Substitutions in a nanobody against BTB and MATH domain-containing protein 42

The target is BTB and MATH domain-containing protein 42 from Ditylenchus destructor.

Target sequence: MLEYMYSGVVKNEVMEELAPNLLPLADKYIVISLKEMCEIFLASKLTTANVLEAAMFADRYSAAKLKKACINRFAIDGRAILQSREWEDLKIKDKDFANELLELMINDQPNFGDM

Starting nanobody, the first template, numbered sequentially: QVKLEESGGGLVQAGGSLRLSCAASGRTDIINAMGWFRQTPGKERELVAAIIFLGSITHYADSVKGRFTISRDNAKSTVYLQMNSLKPEDTAVYYCAALDMGADRLYWGPGTQVTVSS

All structures and binding changes here are computed predictions, unconfirmed by measurement.

Design 1. What does p.Asp104Glu in CDR3 do?

Result: Predicted affinity rises, and this design becomes the template. Asp104 forms a salt bridge with target Lys35. Glutamate keeps that bridge and also packs against the lysine, so its extra methylene probably adds contact while preserving the charge pairing.

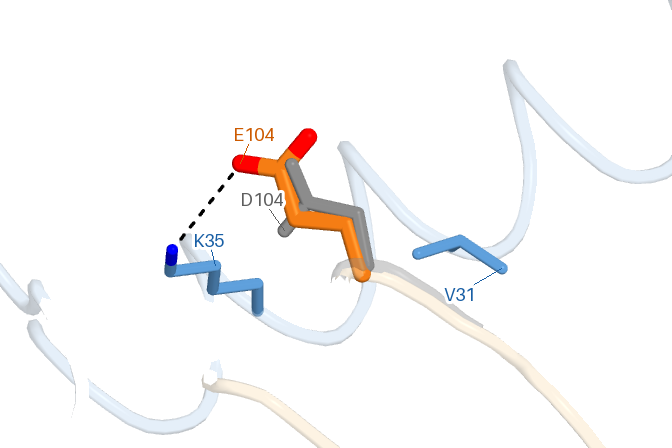
The p.Asp104Glu site near target Val31 and Lys35, with the old binder overlaid on the new pose, the old side chain gray, the new one orange and target residues blue. The close-ups each come from a single predicted structure, whose polar contacts are dashed; the text follows the consensus of the predictions, so the two can differ.

Design 2. How does p.Ile57Val + p.Ala103Arg + p.Glu104Ser, spanning CDR2 and CDR3, compare with the template?

Result: Predicted affinity falls, so the template stays. Val57 retains target Phe41 and Lys45 but loses Leu42, and Ser104 gives up the salt bridge to target Lys35. Position 103 has no stable contact before or after. Both losses could matter, but their effects are not separated.

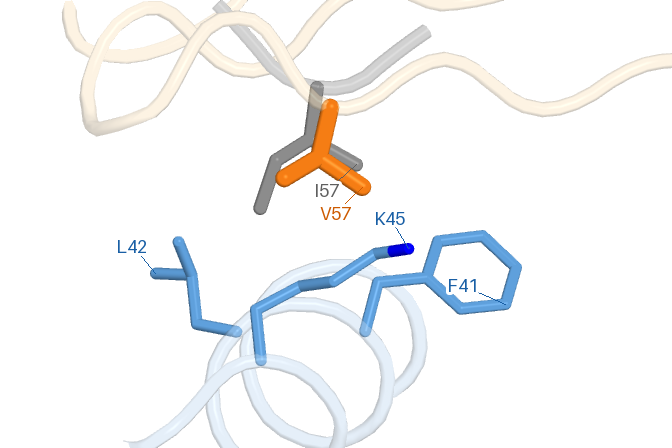
The p.Ile57Val substitution beside target Phe41, Leu42 and Lys45.

Design 3. What follows from placing an aromatic ring in CDR3 with p.Leu99Phe?

Result: Predicted affinity falls, and the design is set aside. Leu99 contacts target Leu34, while phenylalanine also reaches Val31, Lys35 and Cys38. However, binder Met101 loses its backbone hydrogen bond to target Lys35. In this template, fitting the ring may cost more than its added packing returns.

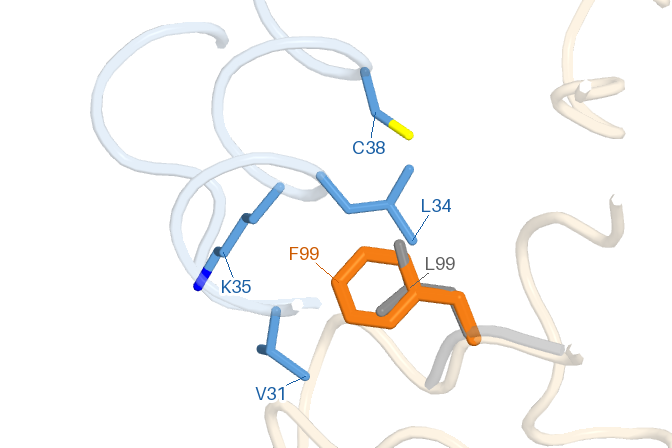
The p.Leu99Phe substitution with target Val31, Leu34, Lys35 and Cys38.

Design 4. How does CDR2 respond to p.Ile57Trp?

Result: The template stands, because predicted affinity falls. Ile57 lies against Phe41, Leu42 and Lys45 on a target helix, and tryptophan keeps only Phe41. Binder Ile52 and His59 also lose Phe41, suggesting that the bulky ring disturbs its neighbours' fit.

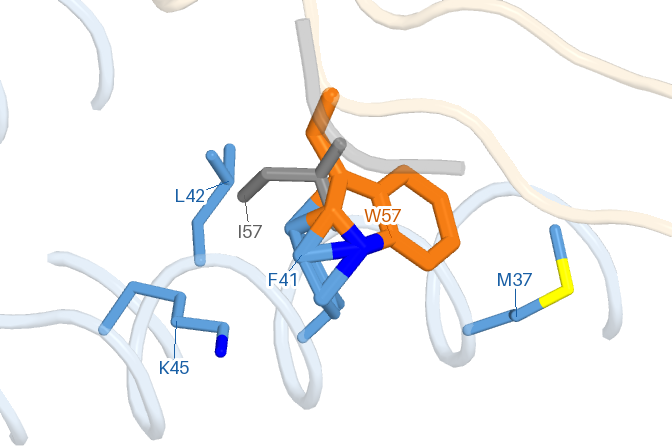
The p.Ile57Trp substitution near target Met37, Phe41, Leu42 and Lys45.

Design 5. What happens with p.Ala33Ser + p.Ile57Val + p.Leu106Gln, one substitution in each CDR?

Result: Predicted affinity falls sharply, and nothing is kept. The complex cannot be modelled reliably, so the new contacts are unknown. In the template, Ala33 grazes target Cys38, Ile57 sits by Phe41, and Leu106 covers target Ile30, Val31 and Leu34. Polar glutamine may suit that hydrophobic patch poorly, though any of the substitutions could contribute.

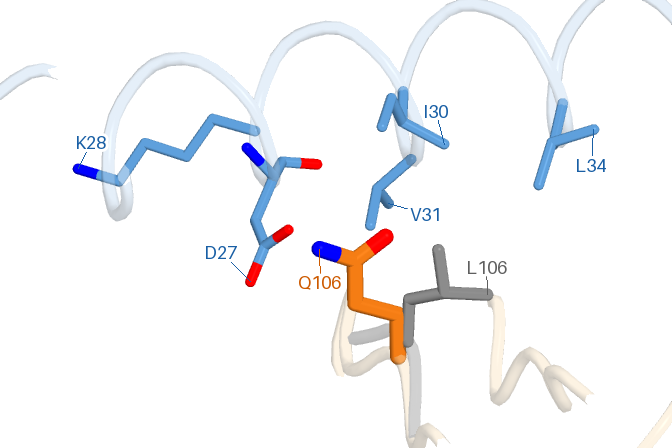
The p.Leu106Gln substitution overlaid on the earlier pose, with target Asp27, Lys28, Ile30, Val31 and Leu34.

Design 6. What is the effect of p.Gly55Trp in CDR2?

Result: Predicted affinity rises sharply, giving a new template. Gly55 makes no lasting contact, whereas tryptophan rests against target Leu42, Lys45, Asn50 and Ala54 and hydrogen-bonds to Glu53. The indole offers both a broad nonpolar face and a hydrogen-bond donor to this mixed surface. That apparently outweighs binder Phe37 and Leu106 losing contact with target Leu34.

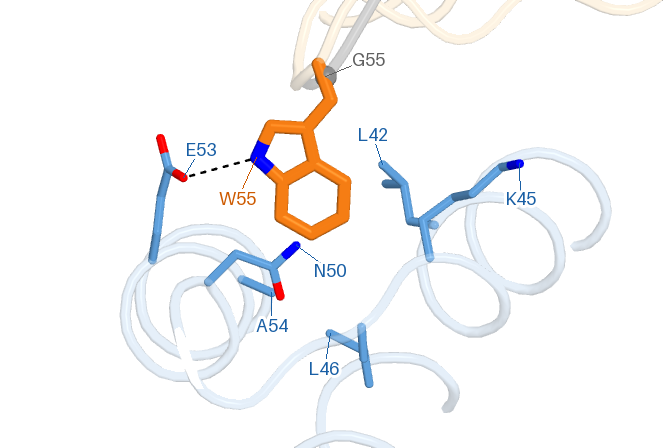
The p.Gly55Trp substitution among target Leu42, Lys45, Leu46, Asn50, Glu53 and Ala54.

Design 7. What does p.Ile30Ser in the binder's CDR1 do?

Result: Predicted affinity is about the same, and the template is retained. Binder Ile30 has no stable contact, and serine only brushes target Tyr61. Elsewhere, binder Phe37 and Leu106 regain target Leu34, while Phe37 loses target Ile30. The substituted position seems peripheral.

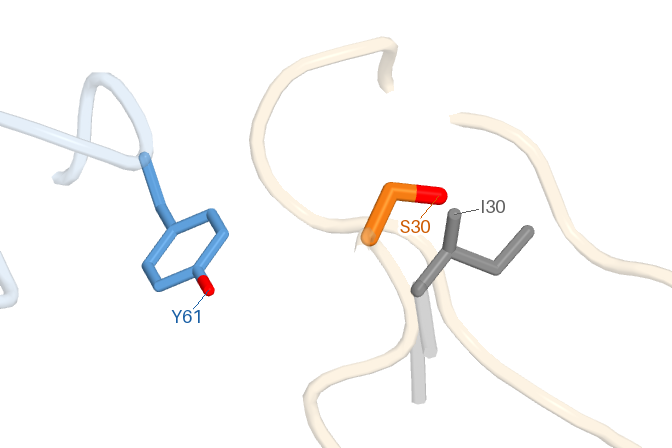
The binder's p.Ile30Ser substitution near target Tyr61.

Design 8. How does p.Gly102Ala in CDR3 fare?

Result: Predicted affinity holds roughly steady, and alanine is not adopted. Gly102 grazes target Tyr61, whereas Ala102 packs against it and forms a hydrogen bond between their backbones. The contacts do not explain why no gain follows.

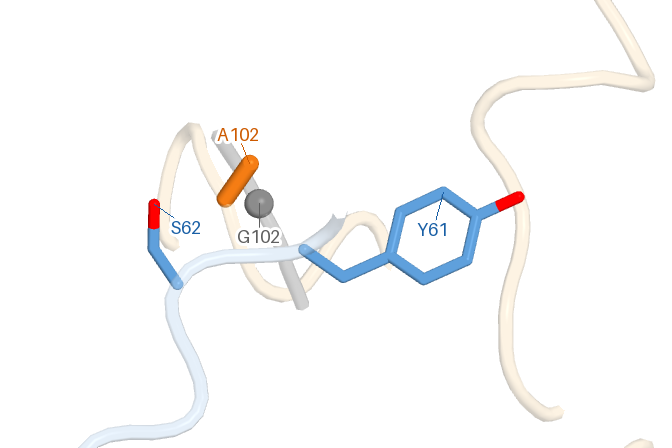
The p.Gly102Ala substitution beside target Tyr61 and Ser62.

Design 9. What comes of p.Leu106Phe in CDR3?

Result: Predicted affinity falls, so leucine stays. Leu106 touches target Ile30 and Val31, while phenylalanine touches Val31 and Leu34. The binder's framework residues Phe37 and Trp108 also lose target Ile30. Both side chains are hydrophobic, so the rigid ring's shape is the likely difficulty.

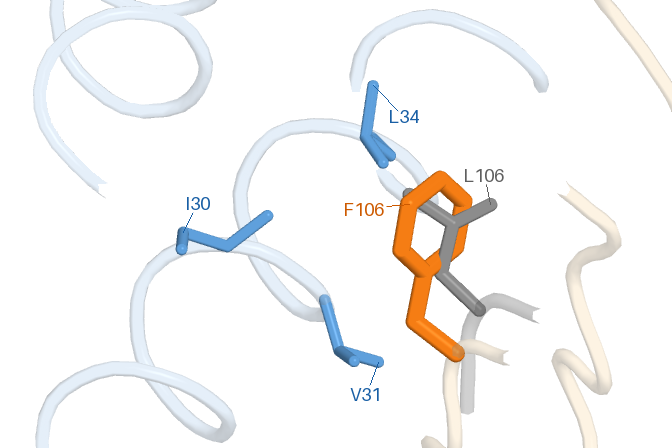
The p.Leu106Phe substitution with target Ile30, Val31 and Leu34.

Design 10. What happens when p.Ile57Lys puts a positive charge in CDR2?

Result: Predicted affinity falls, leaving the template unchanged. Lysine keeps target Phe41 but loses Leu42 and Lys45, and binder Ile52 and His59 part from Phe41. Repulsion from target Lys45 may contribute, but uncharged tryptophan loses the same contacts, which points to isoleucine's fit as the common factor.

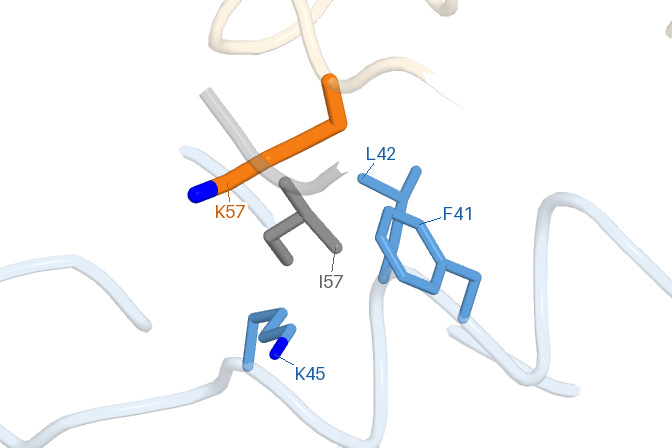
The p.Ile57Lys substitution near target Phe41, Leu42 and Lys45.

Design 11. How does CDR3 respond to p.Leu99Arg?

Result: There is a large fall in predicted affinity, and the design is dropped. No dependable bound structure emerges. Since Leu99 rests on target Leu34, arginine plausibly forces a long, charged side chain into a nonpolar part of the interface.

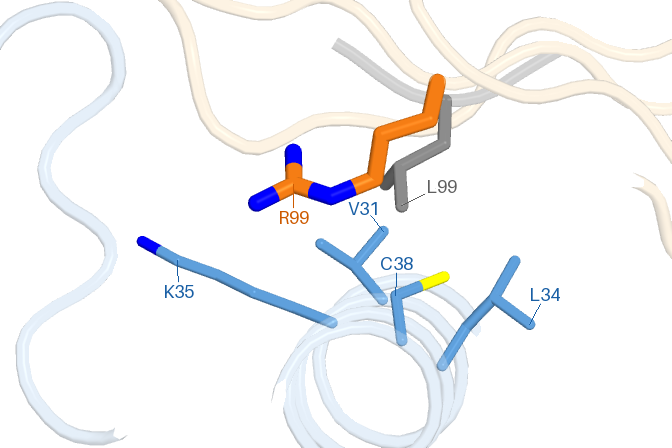
The p.Leu99Arg substitution overlaid on the earlier pose, with target Val31, Leu34, Lys35 and Cys38.

Design 12. What is the effect of p.Ile30Ser + p.Ala33Met + p.Leu99Phe, across CDR1 and CDR3?

Result: Predicted affinity rises, and all three substitutions enter the template. Where Ala33 only grazes target Cys38, Met33 packs against Leu34 and Met37. Phe99 adds target Val31 and Lys35 to the Leu34 contact, and Ser30 brushes target Arg60 and Tyr61. Binder Asp29 gains a backbone hydrogen bond to target Arg60, while binder Met101 reaches Tyr61 but again loses its bond to Lys35.

Alone, p.Ile30Ser is neutral and p.Leu99Phe is unfavorable in an earlier template. Met33 may complement the ring around target Leu34, but it is never tested alone, so the credit belongs to the combination.

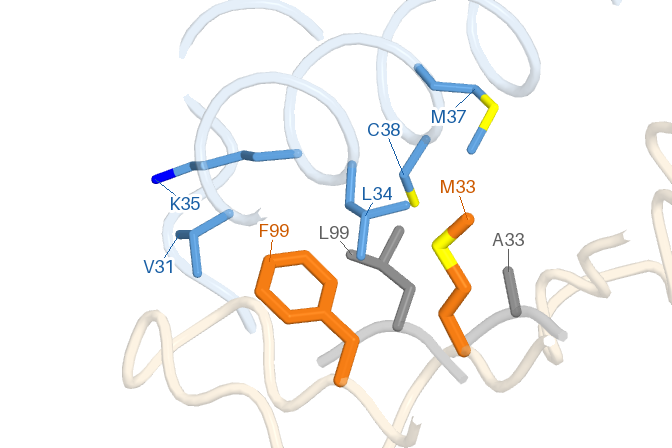
The p.Ala33Met + p.Leu99Phe substitutions with target Val31, Leu34, Lys35, Met37 and Cys38.

Design 13. How does p.Ile57Ala + p.His59Gln + p.Phe99Ser, in CDR2 and CDR3, fare?

Result: Predicted affinity falls, and none is carried forward. Ala57 holds only target Phe41, and Ser99 trades the ring's packing for a faint contact with target Val31. Gln59 preserves histidine's contacts with target Met37 and Phe41. Reduced hydrophobic packing at binder positions 57 and 99 is a plausible cause, despite backbone hydrogen bonds gained in CDR3.

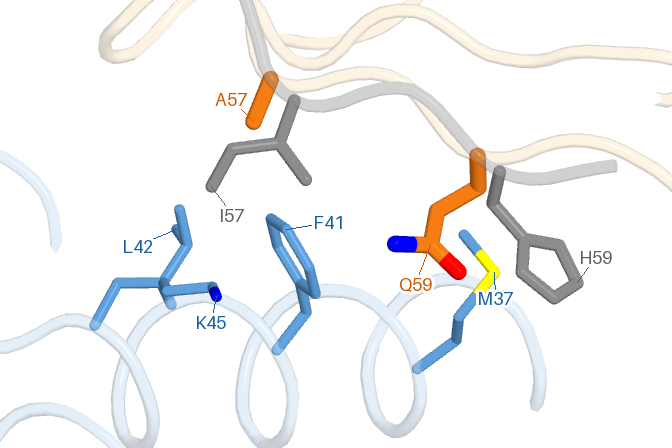
The p.Ile57Ala + p.His59Gln substitutions beside target Met37, Phe41, Leu42 and Lys45.

Design 14. What follows from p.Ile52Leu + p.His59Tyr + p.Met101Ile in the same loops?

Result: The template remains, as predicted affinity falls. Tyr59 keeps histidine's partners, and Ile101, like methionine, contacts target Lys35, Cys38, Phe57 and Tyr61. Leu52 retains target Cys38 and Leu42 but loses Phe41, and binder Asp29 loses its bond to target Arg60. Shape appears to matter even among similar side chains, though no single substitution can be blamed.

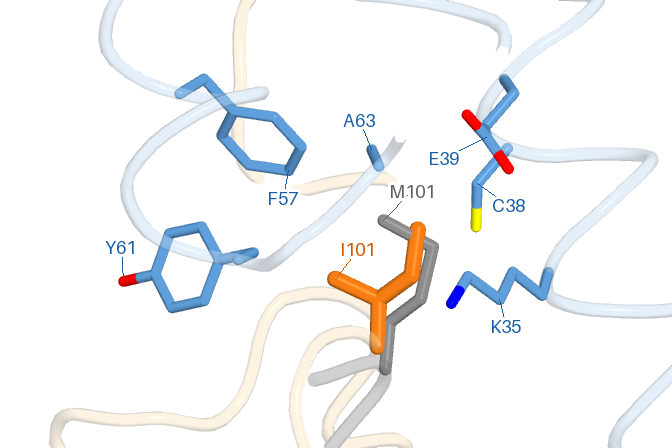
The p.Met101Ile substitution among target Lys35, Cys38, Glu39, Phe57, Tyr61 and Ala63.

Design 15. What does p.Ser30Pro + p.Ile52Lys + p.Leu106Lys, touching every CDR, do?

Result: Predicted affinity falls steeply, and the design is discarded. Its binding geometry is too uncertain to read. In the template, Ser30 makes only light contact, but Ile52 and Leu106 each cover hydrophobic target surface. Burying lysines there is probably costly, and proline may also constrain CDR1.

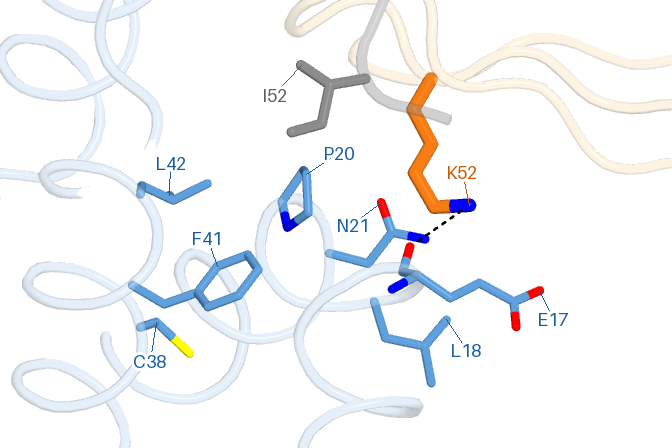
The p.Ile52Lys substitution with target Glu17, Leu18, Pro20, Asn21, Cys38, Phe41 and Leu42.

Design 16. What comes of p.Ser30Glu + p.Trp55Met + p.Ile57Ser in CDR1 and CDR2?

Result: Predicted affinity falls far below that of the template, which is kept. Glu30 gains a salt bridge to target Arg60. However, Met55 retains only target Asn50, losing the rest of tryptophan's packing and its hydrogen bond to Glu53, while Ser57 retains only target Phe41. The CDR2 losses seem to overwhelm the new charge pair.

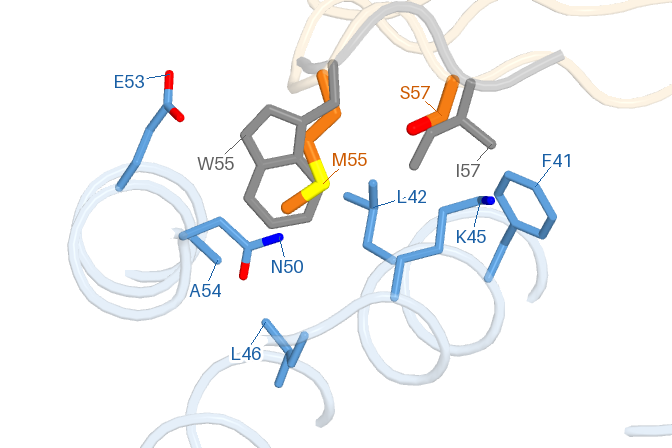
The p.Trp55Met + p.Ile57Ser substitutions near target Phe41, Leu42, Lys45, Leu46, Asn50, Glu53 and Ala54.

Design 17. How does p.Ile52Pro in CDR2 compare with the template?

Result: Predicted affinity falls sharply, so isoleucine stays. The variant cannot be placed on the target with confidence. Proline restricts the backbone and lacks an amide hydrogen, so it may distort CDR2 as well as removing isoleucine's packing against target Cys38, Phe41 and Leu42.

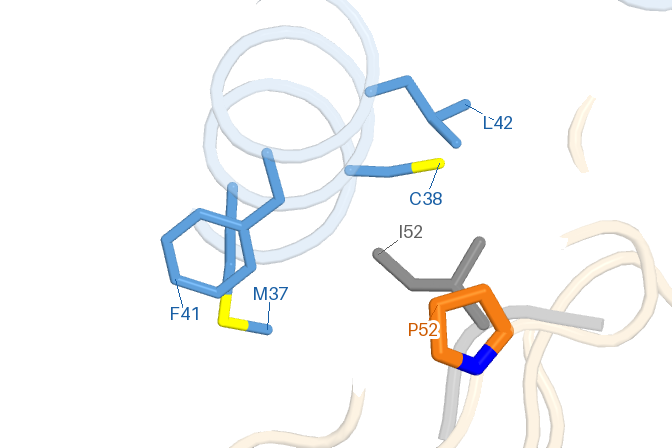
The p.Ile52Pro substitution overlaid on the earlier pose, with target Met37, Cys38, Phe41 and Leu42.

Design 18. What happens with p.Ile52Thr at the same position?

Result: Predicted affinity falls, and threonine is not adopted. It branches like isoleucine but is smaller and polar, and it only skims target Cys38, Phe41 and Leu42. This patch seems to need isoleucine's nonpolar bulk as well as its branching.

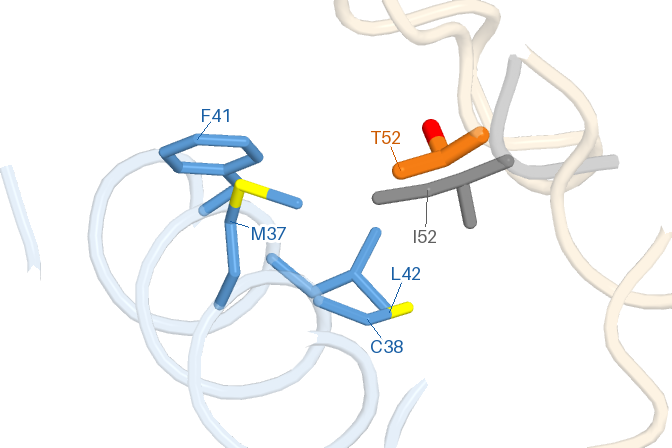
The p.Ile52Thr substitution beside target Met37, Cys38, Phe41 and Leu42.

The best design overall is design 12, with predicted affinity far above the start and a confidently modelled interface. It carries p.Ile30Ser + p.Ala33Met + p.Gly55Trp + p.Leu99Phe + p.Asp104Glu.

Final sequence: QVKLEESGGGLVQAGGSLRLSCAASGRTDSINMMGWFRQTPGKERELVAAIIFLWSITHYADSVKGRFTISRDNAKSTVYLQMNSLKPEDTAVYYCAAFDMGAERLYWGPGTQVTVSS

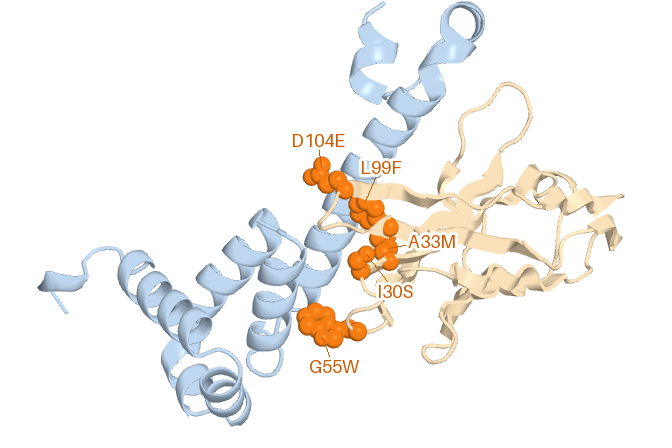
The whole final complex, with the target pale blue, the binder pale orange and side chains that differ from the start as orange spheres.

The predictions favor a binder that covers this target's hydrophobic helical surface with closely fitting side chains. In CDR2, that means isoleucines at 52 and 57 against target Phe41 and Leu42, and tryptophan at 55 packing nearby and hydrogen-bonding to target Glu53. In CDR3, they favor glutamate at 104 opposite target Lys35 and leucine at 106 over target Ile30 and Val31. Binder Met33 and Phe99 are favored around target Leu34 as part of a combination with Ser30. Binder Leu54, His59 and Met101, with framework Phe37, Leu47 and Trp108, supply further packing, although none is varied alone.

The predictions argue against charged or small polar side chains at binder positions 52, 57, 99 and 106, proline at 52, and aromatic replacements at 57 or 106. They also caution against trusting an added contact by itself, especially when neighbouring residues lose theirs.